The target was a DUF4279 domain-containing protein from Bacteroidota: MTRIKLTFIIYGDMFNIDEFSEIINISPTDFAYKGDKLKFRVSTDTFWKYSFKDITSLYIGDSLKPLEKIVSPRIEEISSFIHKNNLKSIMRFKVETNKEPSPAIVFDNNIVKLLYKLNASIDLDLYIYD

The starting binder was a nanobody of 119 residues: QVQLQESGGGLVQAGGSLRLSCAASGFTFSKSSMGWYRQAPGKEREFVAWILTRGATKYADSVKGRFTISRDNAKNTVYLQMNSLKPEDTAVYYCARGEYVDGVRYKYWGQGTQVTVSS

Predicted starting complex, target first:
């Protein structure tokens, strides 16, 4: 069984978290402003994160479908906000699988275009169990 | 002029509860994120809780599960419900408003309200 969890992360030096939430039209599941003292650490970046529910799939692209639905109607506004504020994003995939069947970790042209628009890097965290 | 007025502090025994309020004026409350910080004697002011305009919340690890931040935009008020209070929660609690101007975030503070938790 293969489980995939996507976390979408926007980060940078400083940006208005509320403004981004309005533009993307969802609330973050986690956030912080740079310099906020949490417990024993100070946040080194301002960040906005959204963690999607885990899915069962052999195809990593399936985990991106909920995000695509959210961002596609607003992609130009989102891309403009990211660029204007010198932000970067991370697509973090947590993949938990058995040795067989192996998941397909394929990023097709549509996915690559989306990642480029979001100034995104990929962070793949792969766990293989017997 | 931005004004933040905290209330609801006091003396409470360990395990007890208090609800803090912060009345806000001088800005568009519904368009501002709000928070709570606290400062114990001899310590730096520390983050407690934050609430965004759309309702997303963030808590310091030390208060998660015990404290709840909320807001009432009709009353221009932010609240901190504090349950299962411990002596280490003893501090002056400050309401905070974030303002974002030209890529810089400023925080505005209220006068504070004292919370004292006895053993």
């Amino acid at each position: 069984m293969t489980r995939i969890k996507l976390t979408f992360i926007i980060y940078g030096d400083m940006f208005n978290i509320d403004e981004f939430s309005e533009i993307i039209n969802i609330s973050p599941t986690d956030f912080a402003y740079k310099g906020d003292k949490l417990k024993f650490r100070v946040s080194t970046d301002t960040f906005w994160k959204y963690s999607f529910k885990d899915i069962t799939s052999l195809y990593i692209g399936d985990s991106l479908k909920p995000l695509e639905k959210i961002v596609s109607p607003r992609i130009e506004e989102i891309s403009s906000f990211i660029h204007k504020n010198n932000l970067k994003s991370i697509m973090r995939f947590k993949v938990e699988t058995n040795k067989e069947p192996s998941p397909a970790i394929v990023f097709d042209n549509n996915i690559v275009k989306l990642l480029y628009k979001l100034n995104a890097s990929i962070d793949l965290d792969l766990y293989i169990y017997d | 002029q931005v004004q933040l007025q905290e209330s609801g502090g006091g003396l409470v025994q360990a395990g007890g509860s208090l609800r803090l309020s912060c009345a806000a004026s001088g800005f568009t409350f519904s368009k501002s994120s709000m928070g709570w910080y606290r400062q114990a004697p001899g310590k730096e002011r520390e983050f407690v809780a934050w609430i965004l305009t759309r309702g997303a919340t963030k808590y310091a690890d030390s208060v998660k599960g015990r404290f709840t931040i909320s807001r009432d935009n009709a009353k221009n008020t932010v609240y901190l419900q504090m349950n299962s209070l411990k002596p280490e929660d003893t501090a002056v609690y400050y309401c905070a408003r974030g303002e974002y101007v030209d890529g810089v975030r400023y925080k505005y503070w209220g006068q504070g309200t004292q919370v004292t938790v006895s053993s």

Residues are numbered sequentially along each chain, without an antibody numbering scheme. All structures and binding outcomes described here were predicted computationally, and none was measured.

The site spanned helix, strand and loop. From the binder's CDR2, Leu52 lay against target Ile17, Asp18, Pro28 and Phe31, with Trp50 also meeting Phe31 and Ala56 meeting Pro28. Around them, binder Thr53 hydrogen-bonded to target Asp18, and binder Arg54 and Lys58 formed salt bridges with target Glu22 and Asp30, respectively. From CDR3, Tyr100 rested on the target's Met14–Asn16 loop and Arg105 reached target Tyr33 and Asp36. Framework residues Glu44 and Asp61 met target Lys37 and Lys39.

Each step edited the best design so far, called the incumbent.

## Step 1: Arg54→Ala

Arg54→Ala: predicted binding deteriorated relative to the starting design. Arginine had lain along target Ser21, Glu22 and Asn25, pairing with the glutamate and hydrogen-bonding to the asparagine. A methyl group probably replaced too little of this, although the variant could not be placed reliably on the target. Arg54 was retained.

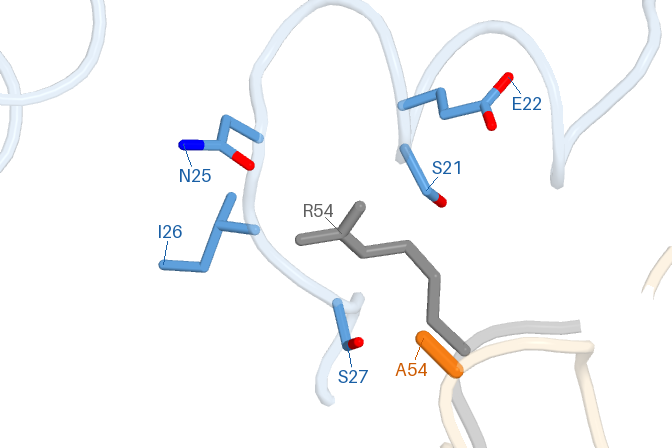
Arg54→Ala near target Ser21, Glu22 and Asn25, with the old side chain in gray, the new one in orange and target residues in blue. Dashes in these pictures mark polar contacts in a single prediction; a bond that most other predictions lack is treated as absent in the text.

## Step 2: Leu52→Met

The binder bearing Leu52→Met was predicted to hold the target less well than the incumbent. Leucine had fitted against target Ile17, Asp18, Pro28 and Phe31, whereas methionine gave no dependable binding geometry. Both are hydrophobic, which suggested that leucine's compact, branched shape mattered. The edit was dropped.

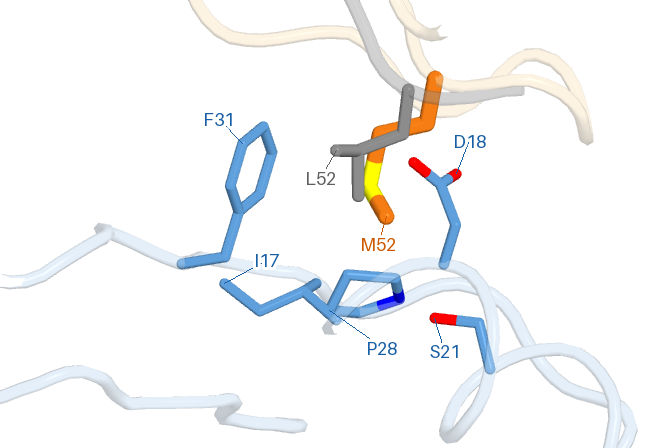
Leu52→Met among target Ile17, Asp18, Pro28 and Phe31.

## Step 3: Tyr100→Phe

Following Tyr100→Phe, the nanobody was predicted to bind far more strongly. Removing the hydroxyl cost the hydrogen bonds to the backbone of target Met14 and Phe15, but the ring stayed against Met14, Phe15 and Asn16 and now also met Tyr33. In CDR1, binder Ser33 gained a hydrogen bond to target Asp18. With no hydroxyl to satisfy, the ring may have settled more snugly between these mostly hydrophobic neighbors. This variant became the incumbent.

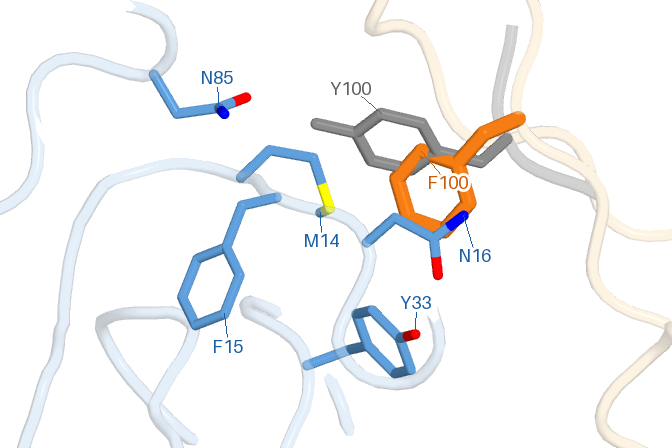
Tyr100→Phe beside target Met14, Phe15, Asn16 and Tyr33.

## Step 4: Leu52→Met

Leu52→Met, now in the presence of Phe100: modelled binding fell far below the incumbent's. Leucine's contacts with target Ile17, Asp18, Pro28 and Phe31 again gave way to an uncertain placement. The preference for leucine thus held in both backgrounds, and it stayed.

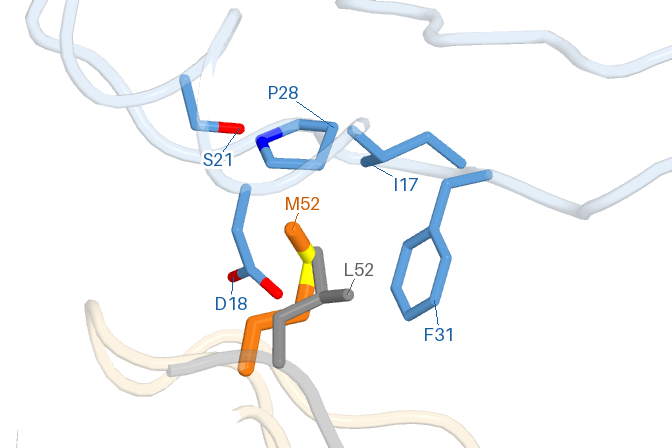
Leu52→Met with target Ile17, Asp18, Ser21, Pro28 and Phe31.

## Step 5: Arg105→Lys

The binder carrying Arg105→Lys was expected to stick far less well than the incumbent. By this stage the CDR3 arginine lay against target Met14 and Tyr33, and lysine kept only Tyr33. Because the charge was conserved, the loss probably reflected arginine's longer reach and flat guanidinium group. Arg105 was kept.

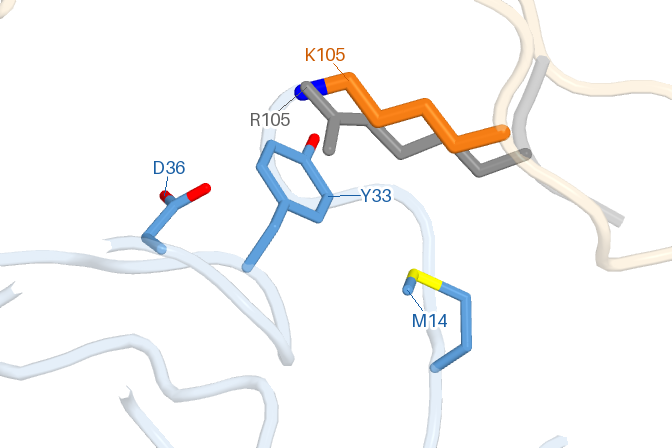
Arg105→Lys near target Met14, Tyr33 and Asp36.

## Step 6: Lys58→Met

After Lys58→Met, computed binding was much weaker. Lysine had formed a salt bridge with target Asp30 while leaning on Phe31, and the variant found no convincing orientation. Methionine offers a similar length without the charge, so the missing ion pair was a likely cause. The edit was discarded.

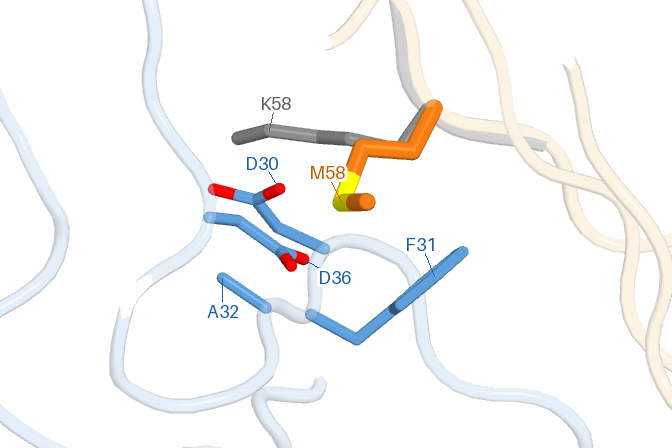
Lys58→Met, with the variant superimposed on the earlier design's pose, near target Asp30 and Phe31.

## Step 7: Ala56→Phe

Ala56→Phe: predicted binding declined against the incumbent. Alanine had touched only target Pro28. The ring extended to Thr29 and Phe31, and binder Lys58 gained a hydrogen bond to the backbone of target Phe31. These added contacts did not explain the decline, though the bulk may have been awkward to accommodate. Ala56 remained.

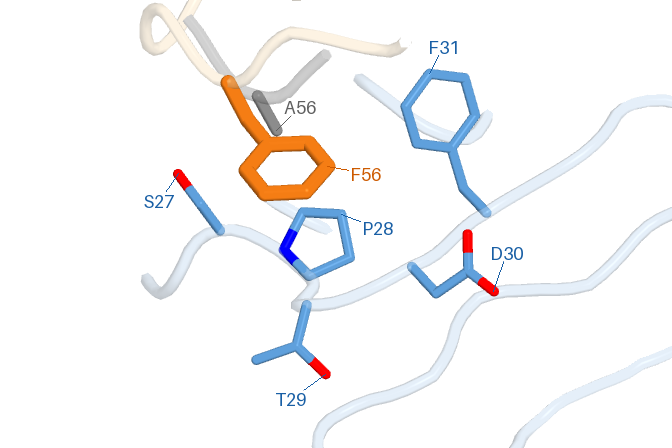
Ala56→Phe beside target Pro28, Thr29 and Phe31.

## Step 8: Arg54→Asp

The binder bearing Arg54→Asp was predicted to hold the target far worse than the incumbent. No trustworthy arrangement emerged to replace arginine's contacts with target Ser21, Glu22 and Asn25. Aspartate would bring a negative charge toward Glu22, plausibly turning attraction into repulsion. The incumbent stood.

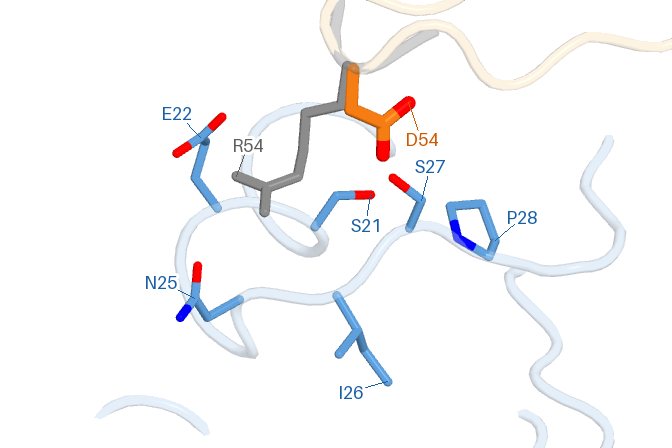
Arg54→Asp, with the variant overlaid on the earlier design's pose, near target Ser21, Glu22 and Asn25.

## Step 9: Arg54→Val

Following Arg54→Val, the nanobody was predicted to bind about as strongly as before. Valine gave up the salt bridge to target Glu22 and the hydrogen bond to Asn25, but it kept Ser21, met Ser27 and hydrogen-bonded to that serine through its own backbone. These new contacts apparently compensated, so the salt bridge was not indispensable. With no clear gain, Arg54 stayed.

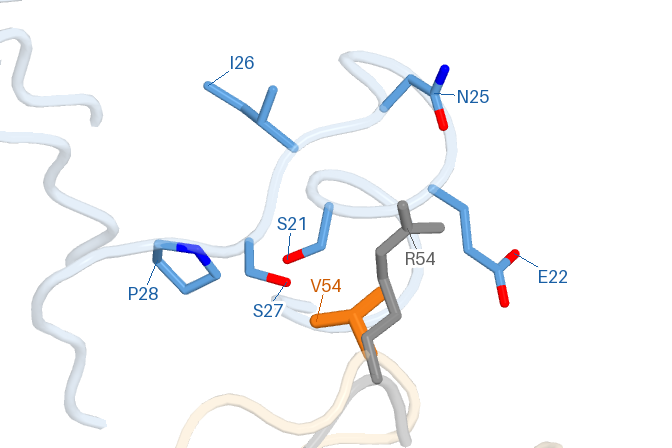
Arg54→Val with target Ser21, Glu22, Asn25 and Ser27.

## Step 10: Gly103→Asp

Gly103→Asp: modelled binding worsened relative to the incumbent. Either residue at this CDR3 position only grazed target Met14, but the variant lost the hydrogen bond from binder Ser33 to target Asp18. Replacing a flexible glycine may have altered the loop and shifted how the binder sat. The edit was not carried forward.

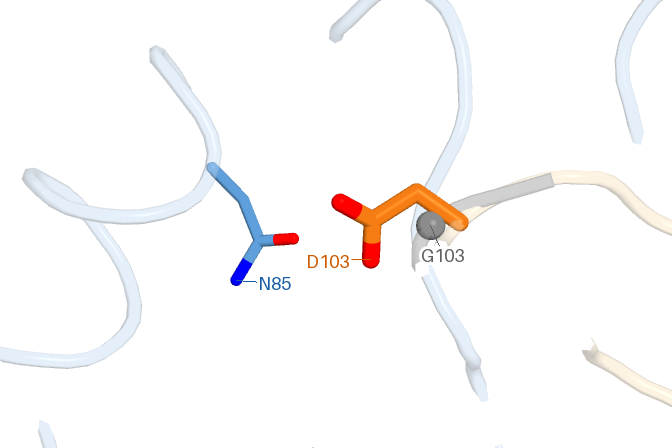
Gly103→Asp with target Asn85.

## Step 11: Ser33→Asn

The binder with Ser33→Asn was expected to stick much less well than the incumbent. Serine had hydrogen-bonded to target Asp18, while the variant's position on the target was unresolved. Asparagine can also donate hydrogen bonds, but its larger amide may not have fitted where the short hydroxyl did. Ser33 was retained.

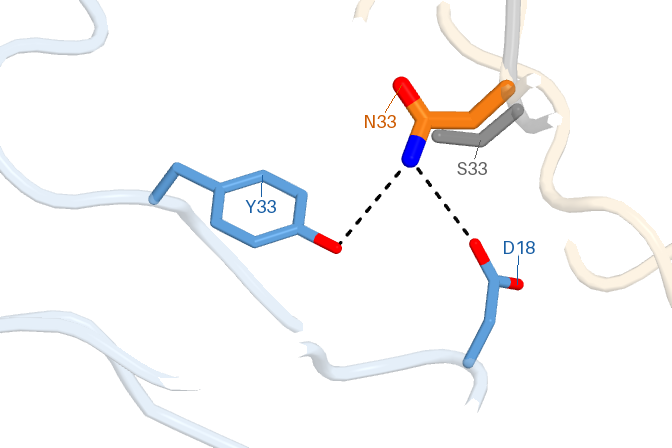
Ser33→Asn in the binder, near target Asp18 and Tyr33.

## Step 12: Glu99→Val

After Glu99→Val, the nanobody was predicted to bind more strongly. Neither residue at this CDR3 position touched the target consistently, so contacts did not explain the gain. Valine may have steadied the loop beside binder Phe100, or removing a negative charge may have suited a site with several acidic residues. The design with Val99 and Phe100 became the incumbent.

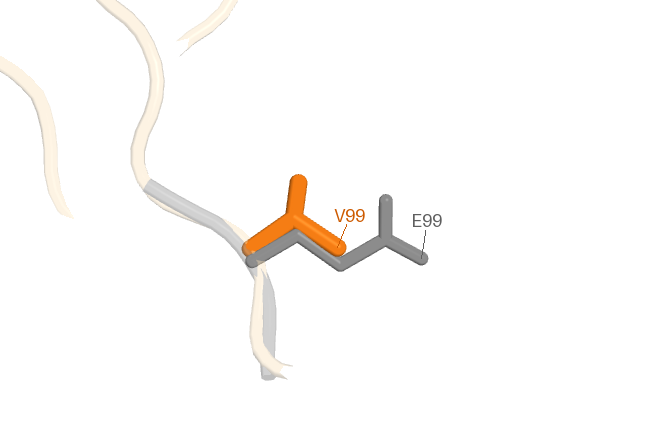
Glu99→Val, with no target residue near enough to be shown.

## Step 13: Ala56→Leu

Ala56→Leu: computed binding deteriorated against the new incumbent. Like phenylalanine, leucine reached beyond target Pro28 to Thr29 and Phe31, and binder Lys58 gained a hydrogen bond to the Phe31 backbone. Binder Arg54 also traded its packing against target Glu22 for Ser27. The aromatic and aliphatic results together suggested that this position suited a small residue, and alanine stayed.

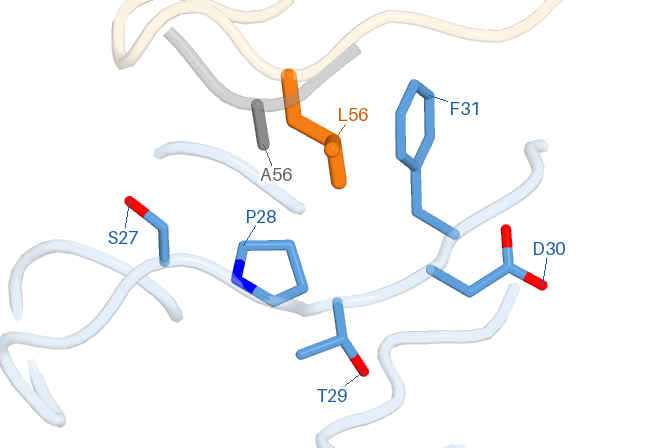
Ala56→Leu beside target Ser27, Pro28, Thr29 and Phe31.

## Step 14: Arg54→Phe

The binder bearing Arg54→Phe was predicted to hold the target far less well than the incumbent. The ring covered target Ser21, Glu22 and Asn25, as arginine had, and added Ile26 and Ser27. Its backbone hydrogen-bonded to Ser27, and binder Lys58 bonded to the backbone of target Phe31. Arginine's salt bridge and hydrogen bond were gone, but valine had tolerated that loss. The likelier problem was a large nonpolar ring covering polar groups. The edit was dropped.

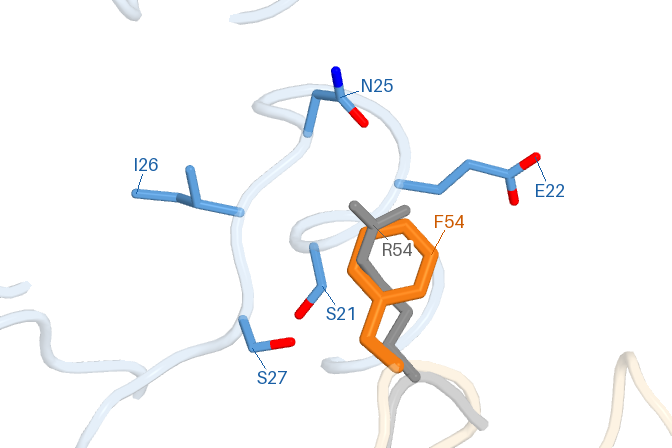
Arg54→Phe with target Ser21, Glu22, Asn25, Ile26 and Ser27.

## Step 15: Val104→Lys

Following Val104→Lys, modelled binding was about as strong as before. Neither side chain made lasting contact with the target, which probably allowed this CDR3 position to accept such different chemistry. The incumbent kept Val104.

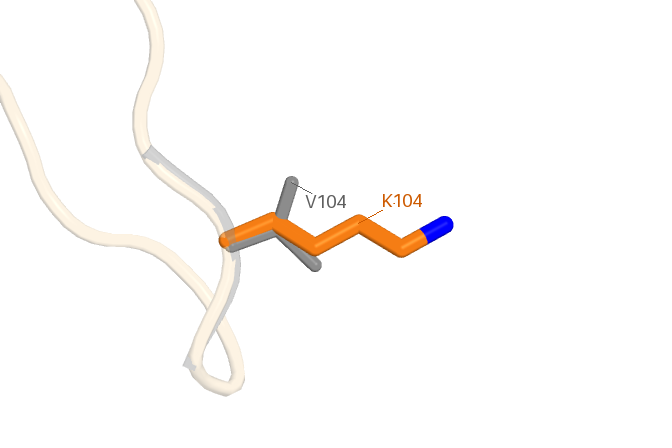
Val104→Lys, with no target residue close enough to appear.

## Step 16: Leu52→His

Leu52→His: predicted binding dropped sharply from the incumbent's. Leucine had nestled against target Ile17, Asp18, Pro28 and Phe31, and the variant yielded no reliable complex. A flat, polar imidazole probably matched neither the shape nor the largely hydrophobic character of this patch. Leu52 remained.

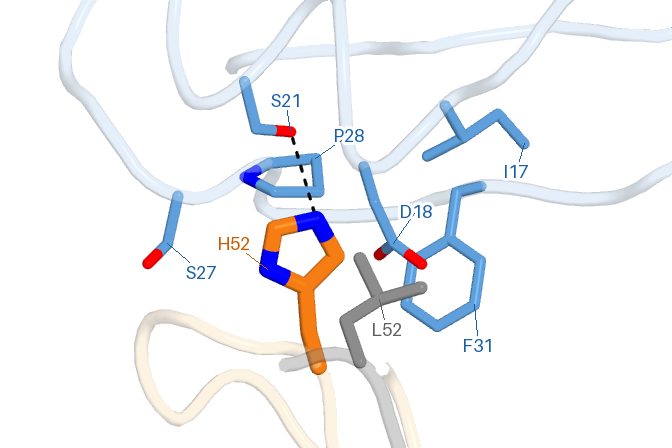
Leu52→His among target Ile17, Asp18, Pro28 and Phe31.

## Step 17: Arg54→Tyr

The binder carrying Arg54→Tyr was expected to stick far worse than the incumbent. Tyrosine rested only on target Glu22, giving up the salt bridge and the contacts with Ser21 and Asn25. Binder Arg105 gained a salt bridge to target Asp36, but binder Ser33 lost its hydrogen bond to target Asp18. Even with a hydroxyl, a bulky ring seemed ill suited to this polar surface. The edit was discarded.

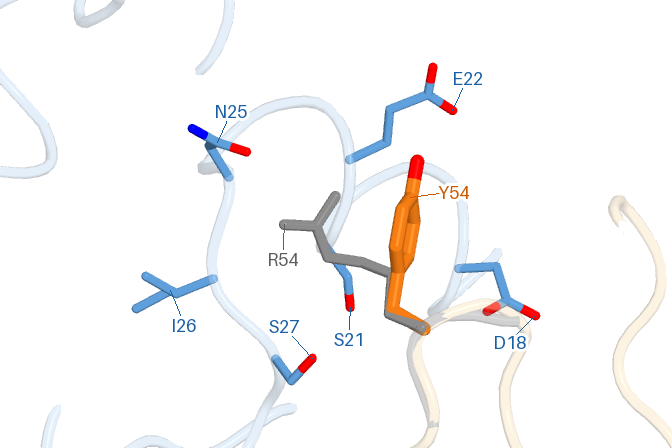
Arg54→Tyr near target Asp18, Ser21, Glu22 and Asn25.

## The resulting design

The best design carried Glu99→Val/Tyr100→Phe: QVQLQESGGGLVQAGGSLRLSCAASGFTFSKSSMGWYRQAPGKEREFVAWILTRGATKYADSVKGRFTISRDNAKNTVYLQMNSLKPEDTAVYYCARGVFVDGVRYKYWGQGTQVTVSS

It was predicted to bind far better than the starting nanobody, and its interface was modelled with moderate confidence.

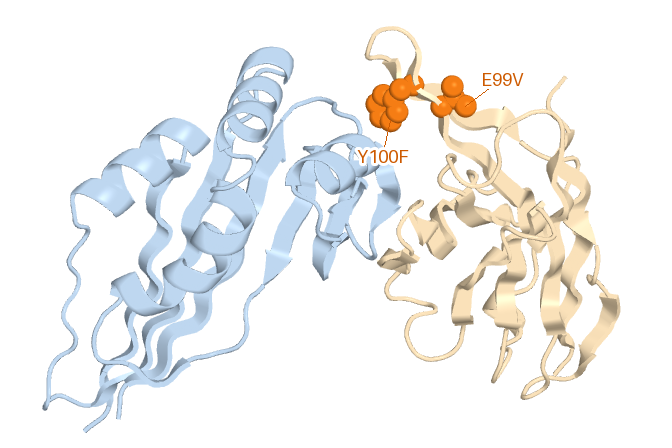
The whole final complex, with the target in pale blue, the binder in pale orange and the side chains changed by Glu99→Val/Tyr100→Phe as orange spheres.

The predictions favored a closely fitted hydrophobic center, with binder Leu52 against target Ile17, Pro28 and Phe31 and a small Ala56 beside Pro28. Around it, they favored a short hydrogen-bond donor at binder position 33 for target Asp18, and a positive charge at 58 for target Asp30. Position 54 accepted either arginine, reaching target Glu22 and Asn25, or compact valine, meeting Ser21 and Ser27. Binder Trp50, Thr53 and Asp61 also contacted the target but were never varied.

In CDR3, the predictions preferred phenylalanine to tyrosine at 100 and arginine to lysine at 105, both lying against target Met14 and Tyr33. They also preferred valine to glutamate at 99, despite the lack of steady contact, while 104 accepted valine or lysine.

The binder changes they disfavored were methionine or histidine at 52, bulk at 56, asparagine at 33, methionine at 58, aspartate at 103, and alanine, aspartate or an aromatic ring at 54. On this surface, predicted binding appeared to depend more on matching size and polarity than on touching more of the target.